# Shaping a minibinder against a CheB methylesterase domain

The target was the CheB-type methylesterase domain of protein-glutamate methylesterase/protein-glutamine glutaminase 1 from *Albidiferax ferrireducens*. The site comprised several surface loops and the helices beside them.

Target sequence: RVSTEKLICIGASTGGTEAIKEILTRLPADSPGIVITQHMPPGFTTSFAARLNSLCQIAVQEAVNGERILPGHAYIAPGGKQFRVSRSGANYVALVEDGELVNRHKPSVEVLFKSVASVVGRNAYGVMLTGMGNDGAKAMREMKDAGSYNFVQDEASCIVFGMPREAILHGAADEVLPLTAIAPALIAKLSSA

The starting design was a helical minibinder of 91 residues: SEEELRRKRELYEKARKIAEKAGKLKTKEEKKALIKKLLEAAREFPDLDPDLIKNLLAEILQEKTIEDPNEEESTELFKELADEFMAEWRQ

Folding the sequences together gives this model.
């Protein structure tokens, strides 16, 4: 069976917690399922998810291994684990496991985005936000090659223009936007799909 | 706002420079000293959200210690000291 369910995936590092908040607080309750990797240590992701949950129309939680990725919900990779999207029939399911550092990170955006490219493909909407380094840029290009539509935060609005710059250099971006324009653009793109 | 973004970048750059000057962190006391310096520098930014400050400093500390086999020690020390700092800040 092939899922037609849409999915948003978001990657971020330095300054990403504020950037993620900017996007999620503007999303309506009926948004697609959302999967997020922010470079963050264990314990910090728990507080971050709880804070976002109190501020958003969507429900926000840390990802739990084996749970369905539901519309109207956002799932944040726990610090110290790797987070992937997998499939069970027509459903997307969170795969949360211990593992090795990837691009010197755990969780790594590369791990999440690579799974999205493989499992979600053309139903994926990618977002790369402020952060140091290049984690996720290569996998974001794999997402685009698999048919996803990708947004990347522009230099002018980034605290650190590293991961977005690398995503652009890999040709992964469909649109490069200021932070405040990303949520409206996501909503518009989803409506026209 | 543009001013808020500039202040966030200022905090980042100041904290990054402090972390670079620290060199290699070998002992628990060296880790505590760096963390205290980062938190003290953050006092210059009372206009920024304390949760934003905590998260930004945690990211910088993690980058400094990512290849340290005892990275968990730095993370635990930061959580402990940052909680004390945030309590004082909100007075």
């Amino acid at each position: 069976r092939v899922s037609t369910e849409k999915l948003i995936c978001i990657g971020a590092s330095t300054g990403g917690t504020e950037a993620i908040k900017e996007i999620l607080t503007r999303l309506p309750a009926d948004s697609p399922g959302i999967v997020i990797t922010q470079h963050m240590p264990p314990g910090f992701t728990t507080s971050f998810a709880a804070r976002l949950n109190s501020l958003c129309q969507i429900a926000v939680q840390e990802a739990v291994n084996g749970e369905r990725i539901l519309p109207g919900h956002a799932y944040i990779a726990p610090g110290g684990k790797q987070f992937r999207v997998s499939r069970s029939g027509a459903n997307y399911v969170a795969l949360v496991e211990d593992g090795e550092l990837v691009n010197r990170h755990k969780p790594s955006v590369e791990v999440l985005f690579k799974s999205v490219a493989s499992v979600v493909g053309r139903n994926a909407y990618g977002v790369m936000l402020t952060g140091m380094g290049n984690d996720g840029a290569k996998a974001m290009r794999e997402m685009k090659d698999a048919g996803s539509y990708n947004f990347v935060q522009d230099e002018a609005s980034c605290i650190v223009f590293g991961m977005p710059r690398e995503a652009i250099l890999h040709g992964a971006a469909d649109e490069v936007l200021p932070l405040t324009a990303i949520a409206p653009a996501l909503i518009a793109k989803l409506s026209s799909a | 706002s543009e001013e808020e973004l500039r202040r966030k970048r200022e905090l980042y750059e100041k904290a990054r420079k402090i972390a670079e000057k620290a060199g290699k962190l070998k002992t628990k006391e060296e880790k505590k000293a760096l963390i205290k310096k980062l938190l003290e520098a953050a006092r210059e930014f009372p206009d920024l959200d304390p949760d934003l400050i905590k998260n930004l400093l945690a990211e910088i500390l993690q980058e400094k210690t990512i290849e340290d086999p005892n990275e968990e020690e730095s993370t635990e020390l930061f959580k402990e000291l940052a909680d004390e700092f945030m309590a004082e800040w909100r007075q």

All structures and binding outcomes here were computed, and none was measured at the bench. Each variant was compared with the working design, the best one found up to that point.

## 1. K21->E + I66->V

Given K21->E + I66->V, the binder was predicted to bind about as before. Its position 21 had no stable contact with either charge. Valine at loop position 66 rested against target R104, which isoleucine had only grazed, but neither edit was kept.

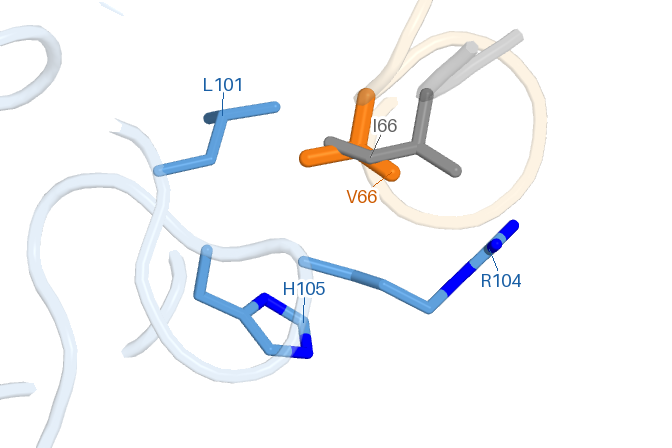
I66->V beside target L101, R104 and H105, with the old side chain gray, the new one orange and target residues blue. Each close-up shows one of several predicted models, with close polar atoms joined by dashes; a bond that most other predictions lack is treated as absent in the text.

## 2. Y12->W

With Y12->W, predicted binding stayed level with the working design. The larger ring on helix 1 retained tyrosine's contacts with target T14 and V160 and reached M132. Meanwhile, binder E59 traded hydrogen bonds with target G15 and Q38 for one with T14, so gains and losses may have cancelled. Tyrosine stayed.

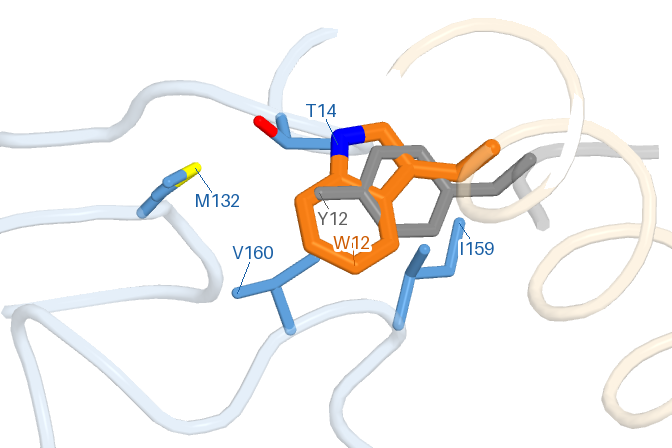
Y12->W among target T14, M132, I159 and V160.

## 3. D49->Y + I66->Q + K79->L

The combination D49->Y + I66->Q + K79->L was unfavorable for modelled binding and was dropped. Tyrosine removed a negative charge near target E18 but found no partner, glutamine lay against target R104 and hydrogen-bonded to H105, and leucine preserved lysine's contact with target F44. These seemingly harmless changes did not explain the loss.

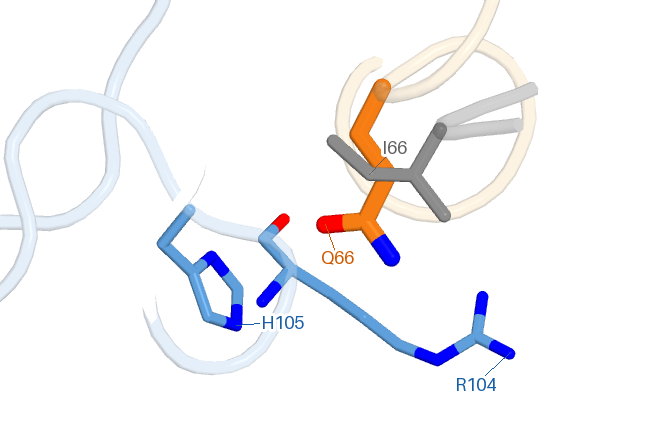
I66->Q next to target R104 and H105.

## 4. K8->A

For K8->A, the predicted consequence was far worse binding, and the binder could no longer be placed reliably on the target. Lysine had formed a salt bridge with target E18 and leaned against I159. Alanine offers neither the charge nor the reach, which suggested that K8 anchored helix 1. It was retained.

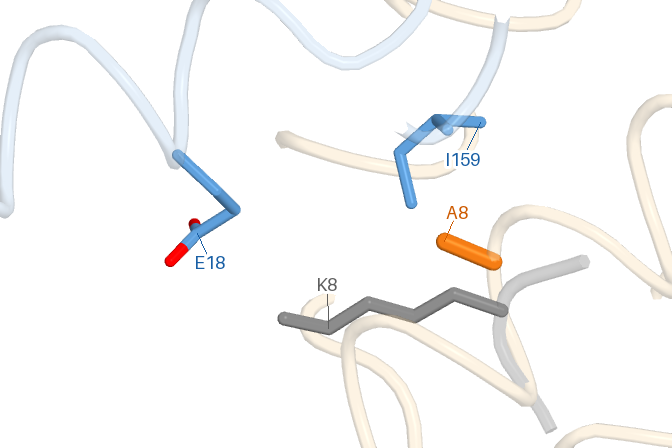
K8->A with target E18 and I159.

## 5. L56->N

Placed in the working design, L56->N seemed inconsequential for computed binding and was not adopted. Leucine on helix 3 had merely brushed target T14 and G15, and asparagine made no lasting contact, so there was probably little to lose.

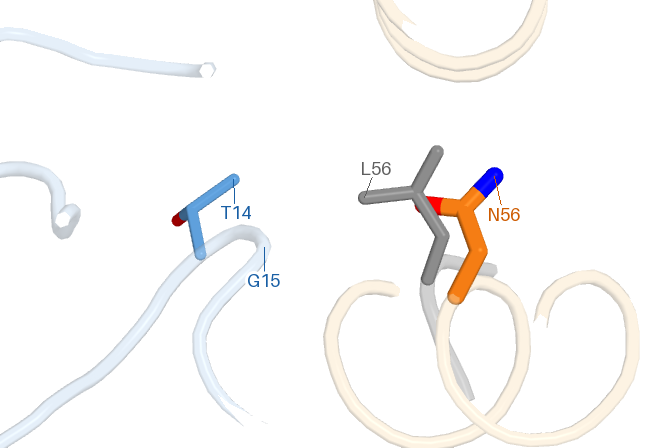
L56->N near target T14 and G15.

## 6. E71->Y

With E71->Y installed, the design was predicted to be a better binder, and it became the working design. Glutamate on helix 4 had no regular partner, whereas tyrosine lightly touched target P41 and P42. Aromatic rings sit well against proline, although with so faint a contact, removing the charge may also have mattered.

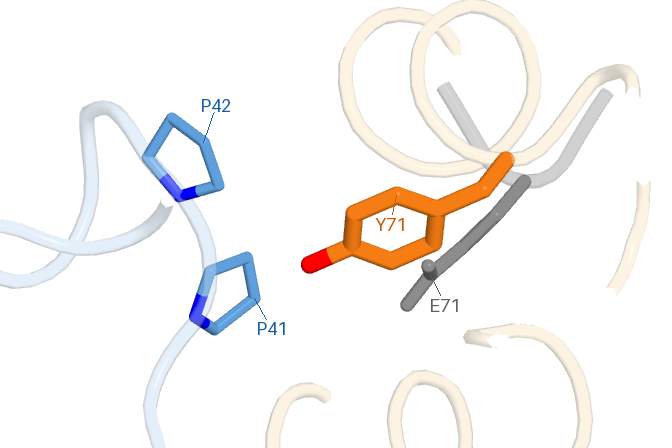
E71->Y beside target P41 and P42.

## 7. D51->E + I53->V + Q62->N

Given D51->E + I53->V + Q62->N, the binder was expected to bind better, and all three helix 3 edits were carried forward. Binder position 51 lost its salt bridge to target R51, position 53 remained out of contact, and the shorter amide at 62 still met target M40 and P41.

Nearby, binder E59 gained hydrogen bonds to the backbone and side chain of target T17. The helix may have seated more snugly, but no single edit could be credited.

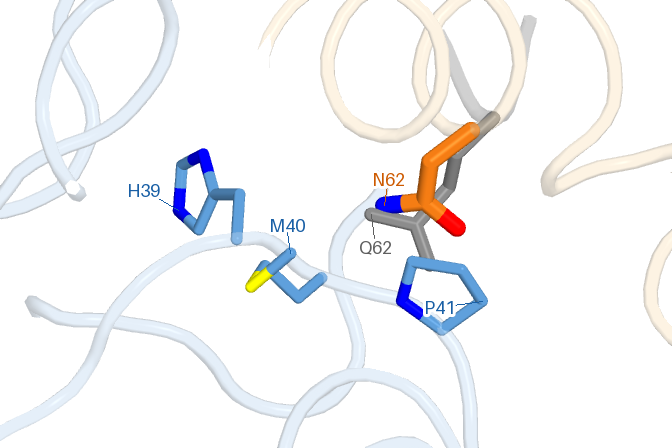
Q62->N alongside target H39, M40 and P41.

## 8. L5->M + R9->M

With L5->M + R9->M, predicted binding fell below that of the working design, and the pair was discarded. Methionine at 5 extended leucine's contact with target S157 to C158 and I159. At 9, however, arginine had hydrogen-bonded to the target backbone at E155, A156 and C158 and lain along I159, which methionine only skimmed. Losing those hydrogen bonds was the likelier cause.

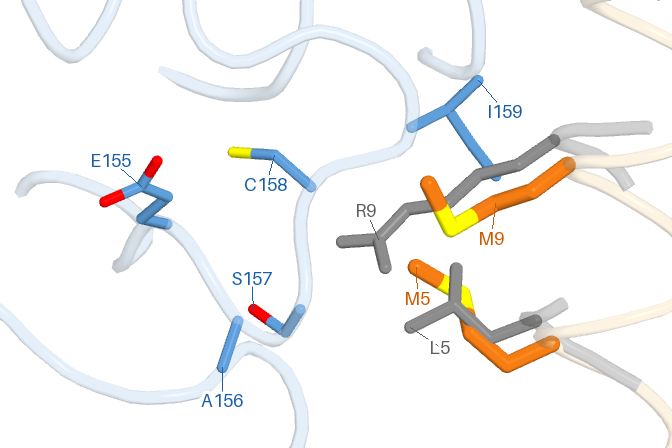
L5->M + R9->M along target E155 through I159.

## 9. F78->Y

The edit F78->Y was computed to be unfavorable for binding, so phenylalanine stayed. Both rings met target F44, but binder E59 lost contact with target T14 and its hydrogen bond to the T17 backbone. The added hydroxyl may have suited this nonpolar patch poorly and shifted the binder.

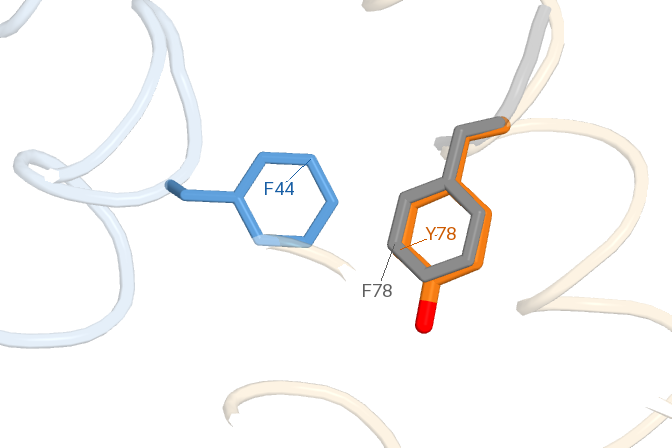
F78->Y against target F44.

## 10. E59->H

For E59->H, the prediction was that binding worsened. Glutamate had hydrogen-bonded to the target backbone at G15 and T17 and to the T17 and Q38 side chains. Histidine bonded instead to target T14 and the H39 backbone. A carboxylate can accept several hydrogen bonds at once, which an imidazole probably could not match here. Glutamate was kept.

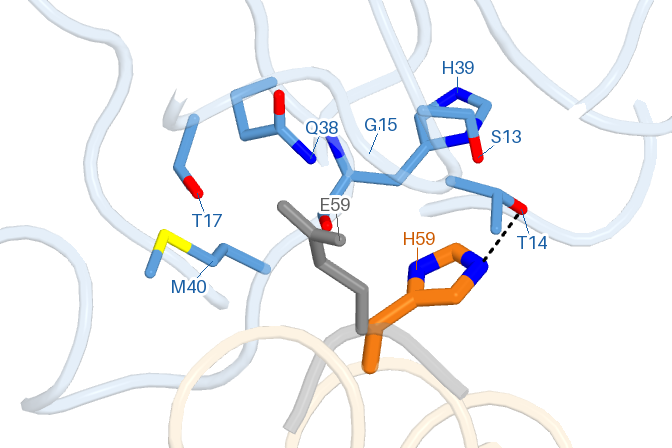
E59->H among target S13, T14, G15, T17, Q38 and H39.

## 11. N62->F + E67->Y

In the working design, N62->F + E67->Y appeared detrimental to modelled binding and went no further. Phenylalanine added target H39 to the existing M40 and P41 contacts, while tyrosine replaced the salt bridge to target R104 with a hydrogen bond. Binder E59 also lost its bond to target Q38. Crowding, the missing charge or both could have been responsible.

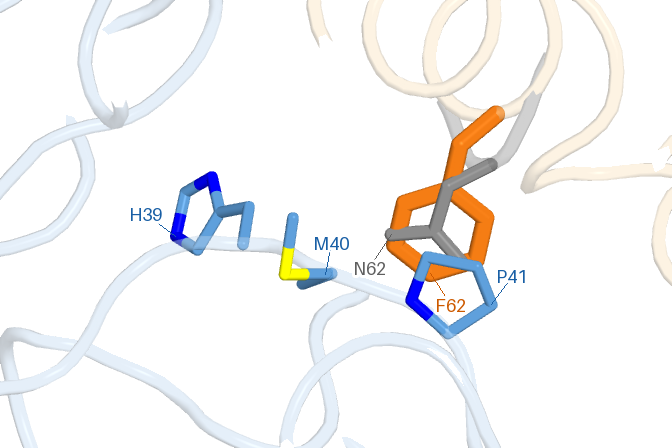
N62->F beside target H39, M40 and P41.

## 12. T75->L + K79->W

With T75->L + K79->W installed, the design was predicted to be a poorer binder and was set aside. Leucine touched target P41 as threonine had, and tryptophan reached beyond target F44 to S47. Binder N55, however, lost contact with target T17 and M40, as though extra bulk on helix 4 had displaced part of helix 3.

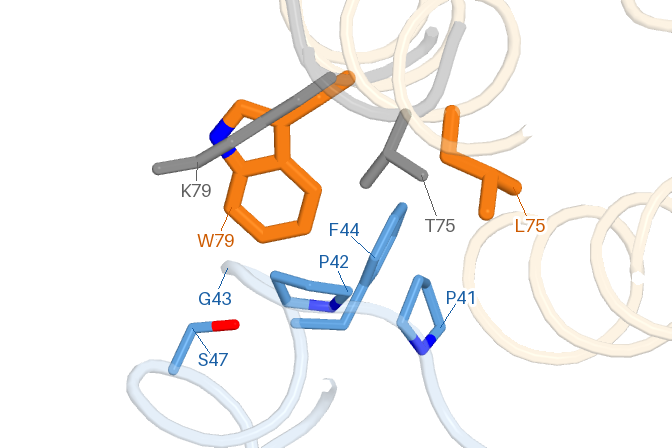
T75->L + K79->W with target P41 through F44 and S47.

## 13. R9->K + E67->D + Y71->K

Given R9->K + E67->D + Y71->K, the binder was expected to bind slightly worse, and the edits were left behind. Of arginine's hydrogen bonds to the target backbone, lysine kept only that to A156. Aspartate preserved the salt bridge with target R104, while lysine at 71 gave up target P42 and just brushed R104. Either lysine could plausibly have accounted for the small decline.

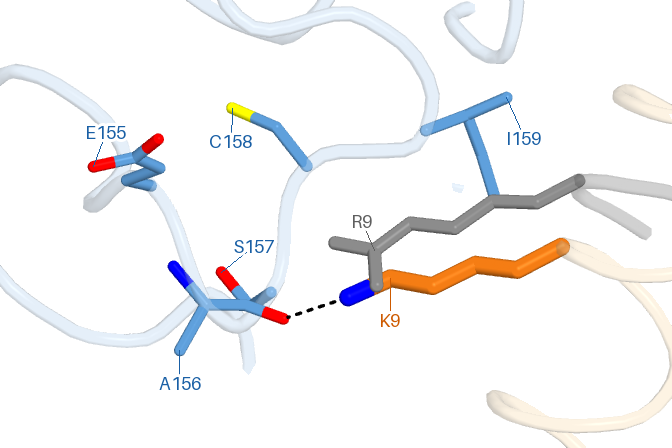
R9->K along target E155 through I159.

## 14. L52->A + T75->V

With L52->A + T75->V, the variant surpassed the working design in predicted binding and replaced it. Position 52 still touched target E18, and 75 still touched target P41, so the contacts offered no clear explanation. Valine swaps threonine's hydroxyl for a methyl, which may suit proline, and alanine puts less hydrocarbon beside a charged glutamate. Either could have helped.

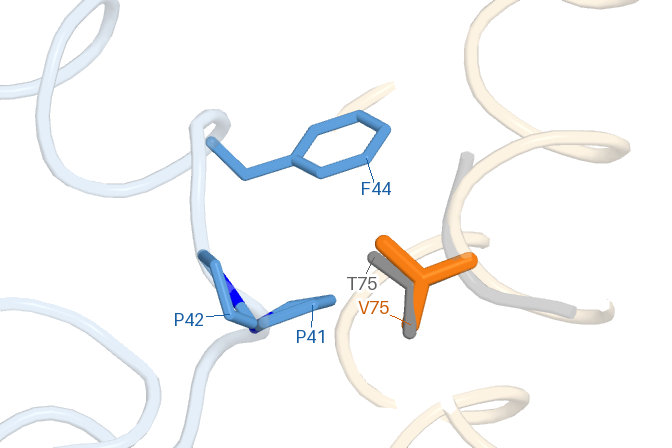
T75->V near target P41, P42 and F44.

## 15. L61->F

The edit L61->F had no appreciable effect on computed binding and was not retained. Neither side chain engaged the target, consistent with a helix 3 position outside the interface.

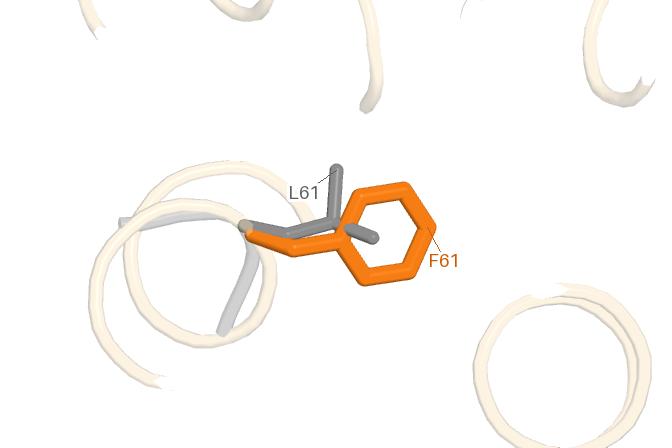
L61->F, with no target residue close enough to be drawn.

## 16. A52->S + E67->D + K79->M

For A52->S + E67->D + K79->M, predicted binding held steady, leaving the working design unchanged. Serine added a hydrogen bond to target E18, aspartate kept the salt bridge to target R104 with less packing, and methionine touched target G43 as well as F44. The new hydrogen bond may simply have replaced one to water.

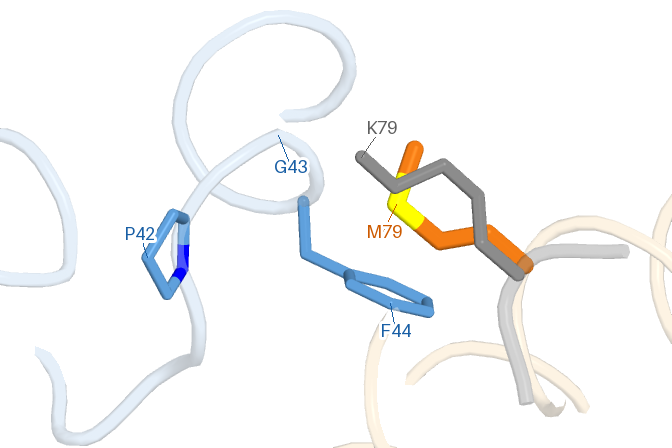
K79->M beside target P42, G43 and F44.

## 17. V75->R

Placed in the working design, V75->R seemed severely damaging to predicted binding and was rejected. Valine had touched only target P41, whereas arginine also reached P42 and F44 and hydrogen-bonded to the P42 backbone. Forcing a long, charged side chain onto this nonpolar surface probably cost much more than those contacts returned.

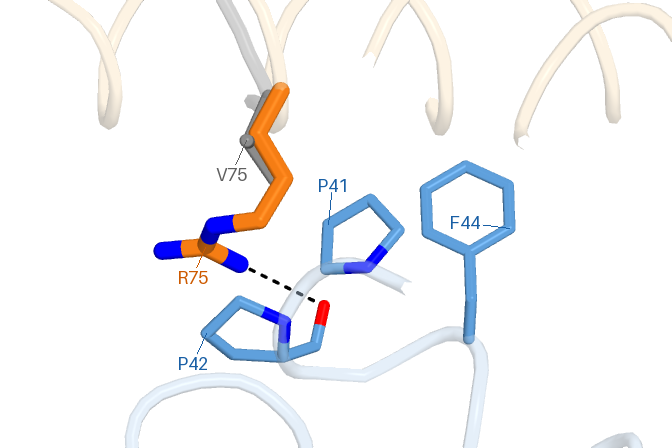
V75->R against target P41, P42 and F44.

## The final design and what the target wanted

The best design overall was variant 14: SEEELRRKRELYEKARKIAEKAGKLKTKEEKKALIKKLLEAAREFPDLDPEAVKNLLAEILNEKTIEDPNYEESVELFKELADEFMAEWRQ

It carried D51->E + L52->A + I53->V + Q62->N + E71->Y + T75->V. Its interface was modelled with confidence, and it was predicted to bind far better than the starting design.

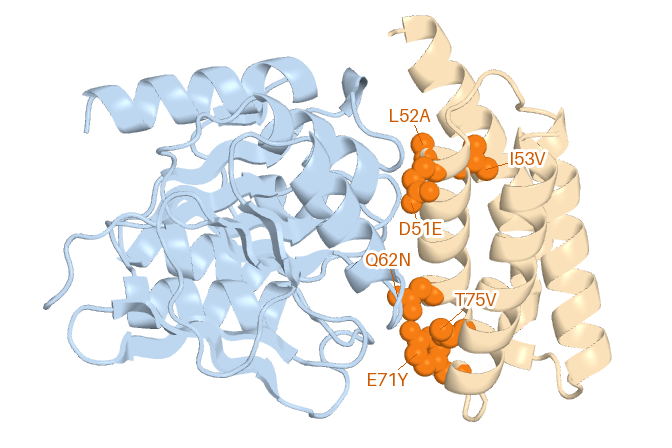
The final complex, with the target pale blue, the binder pale orange and side chains that differ from the start as orange spheres.

The predictions favored preserving the binder's polar anchors: lysine at 8 for target E18, probably arginine at 9 for the target backbone around A156, and glutamate at 59 for target G15, T17 and Q38. Along target P41, P42 and F44, they favored tyrosine at binder position 71, phenylalanine at 78 and a compact, uncharged residue at 75. Alanine at 52, asparagine at 62 and an acid at 67 facing target R104 also fitted, though none was tested alone.

The changes to avoid were truncating binder K8, placing arginine at 75, adding a hydroxyl at 78 and giving up the hydrogen bonds at 9 or 59. Large aromatics at 62 and 79 were also suspect. On the whole, the predictions rewarded a close chemical fit around intact anchors more than extra contacts from bulkier side chains.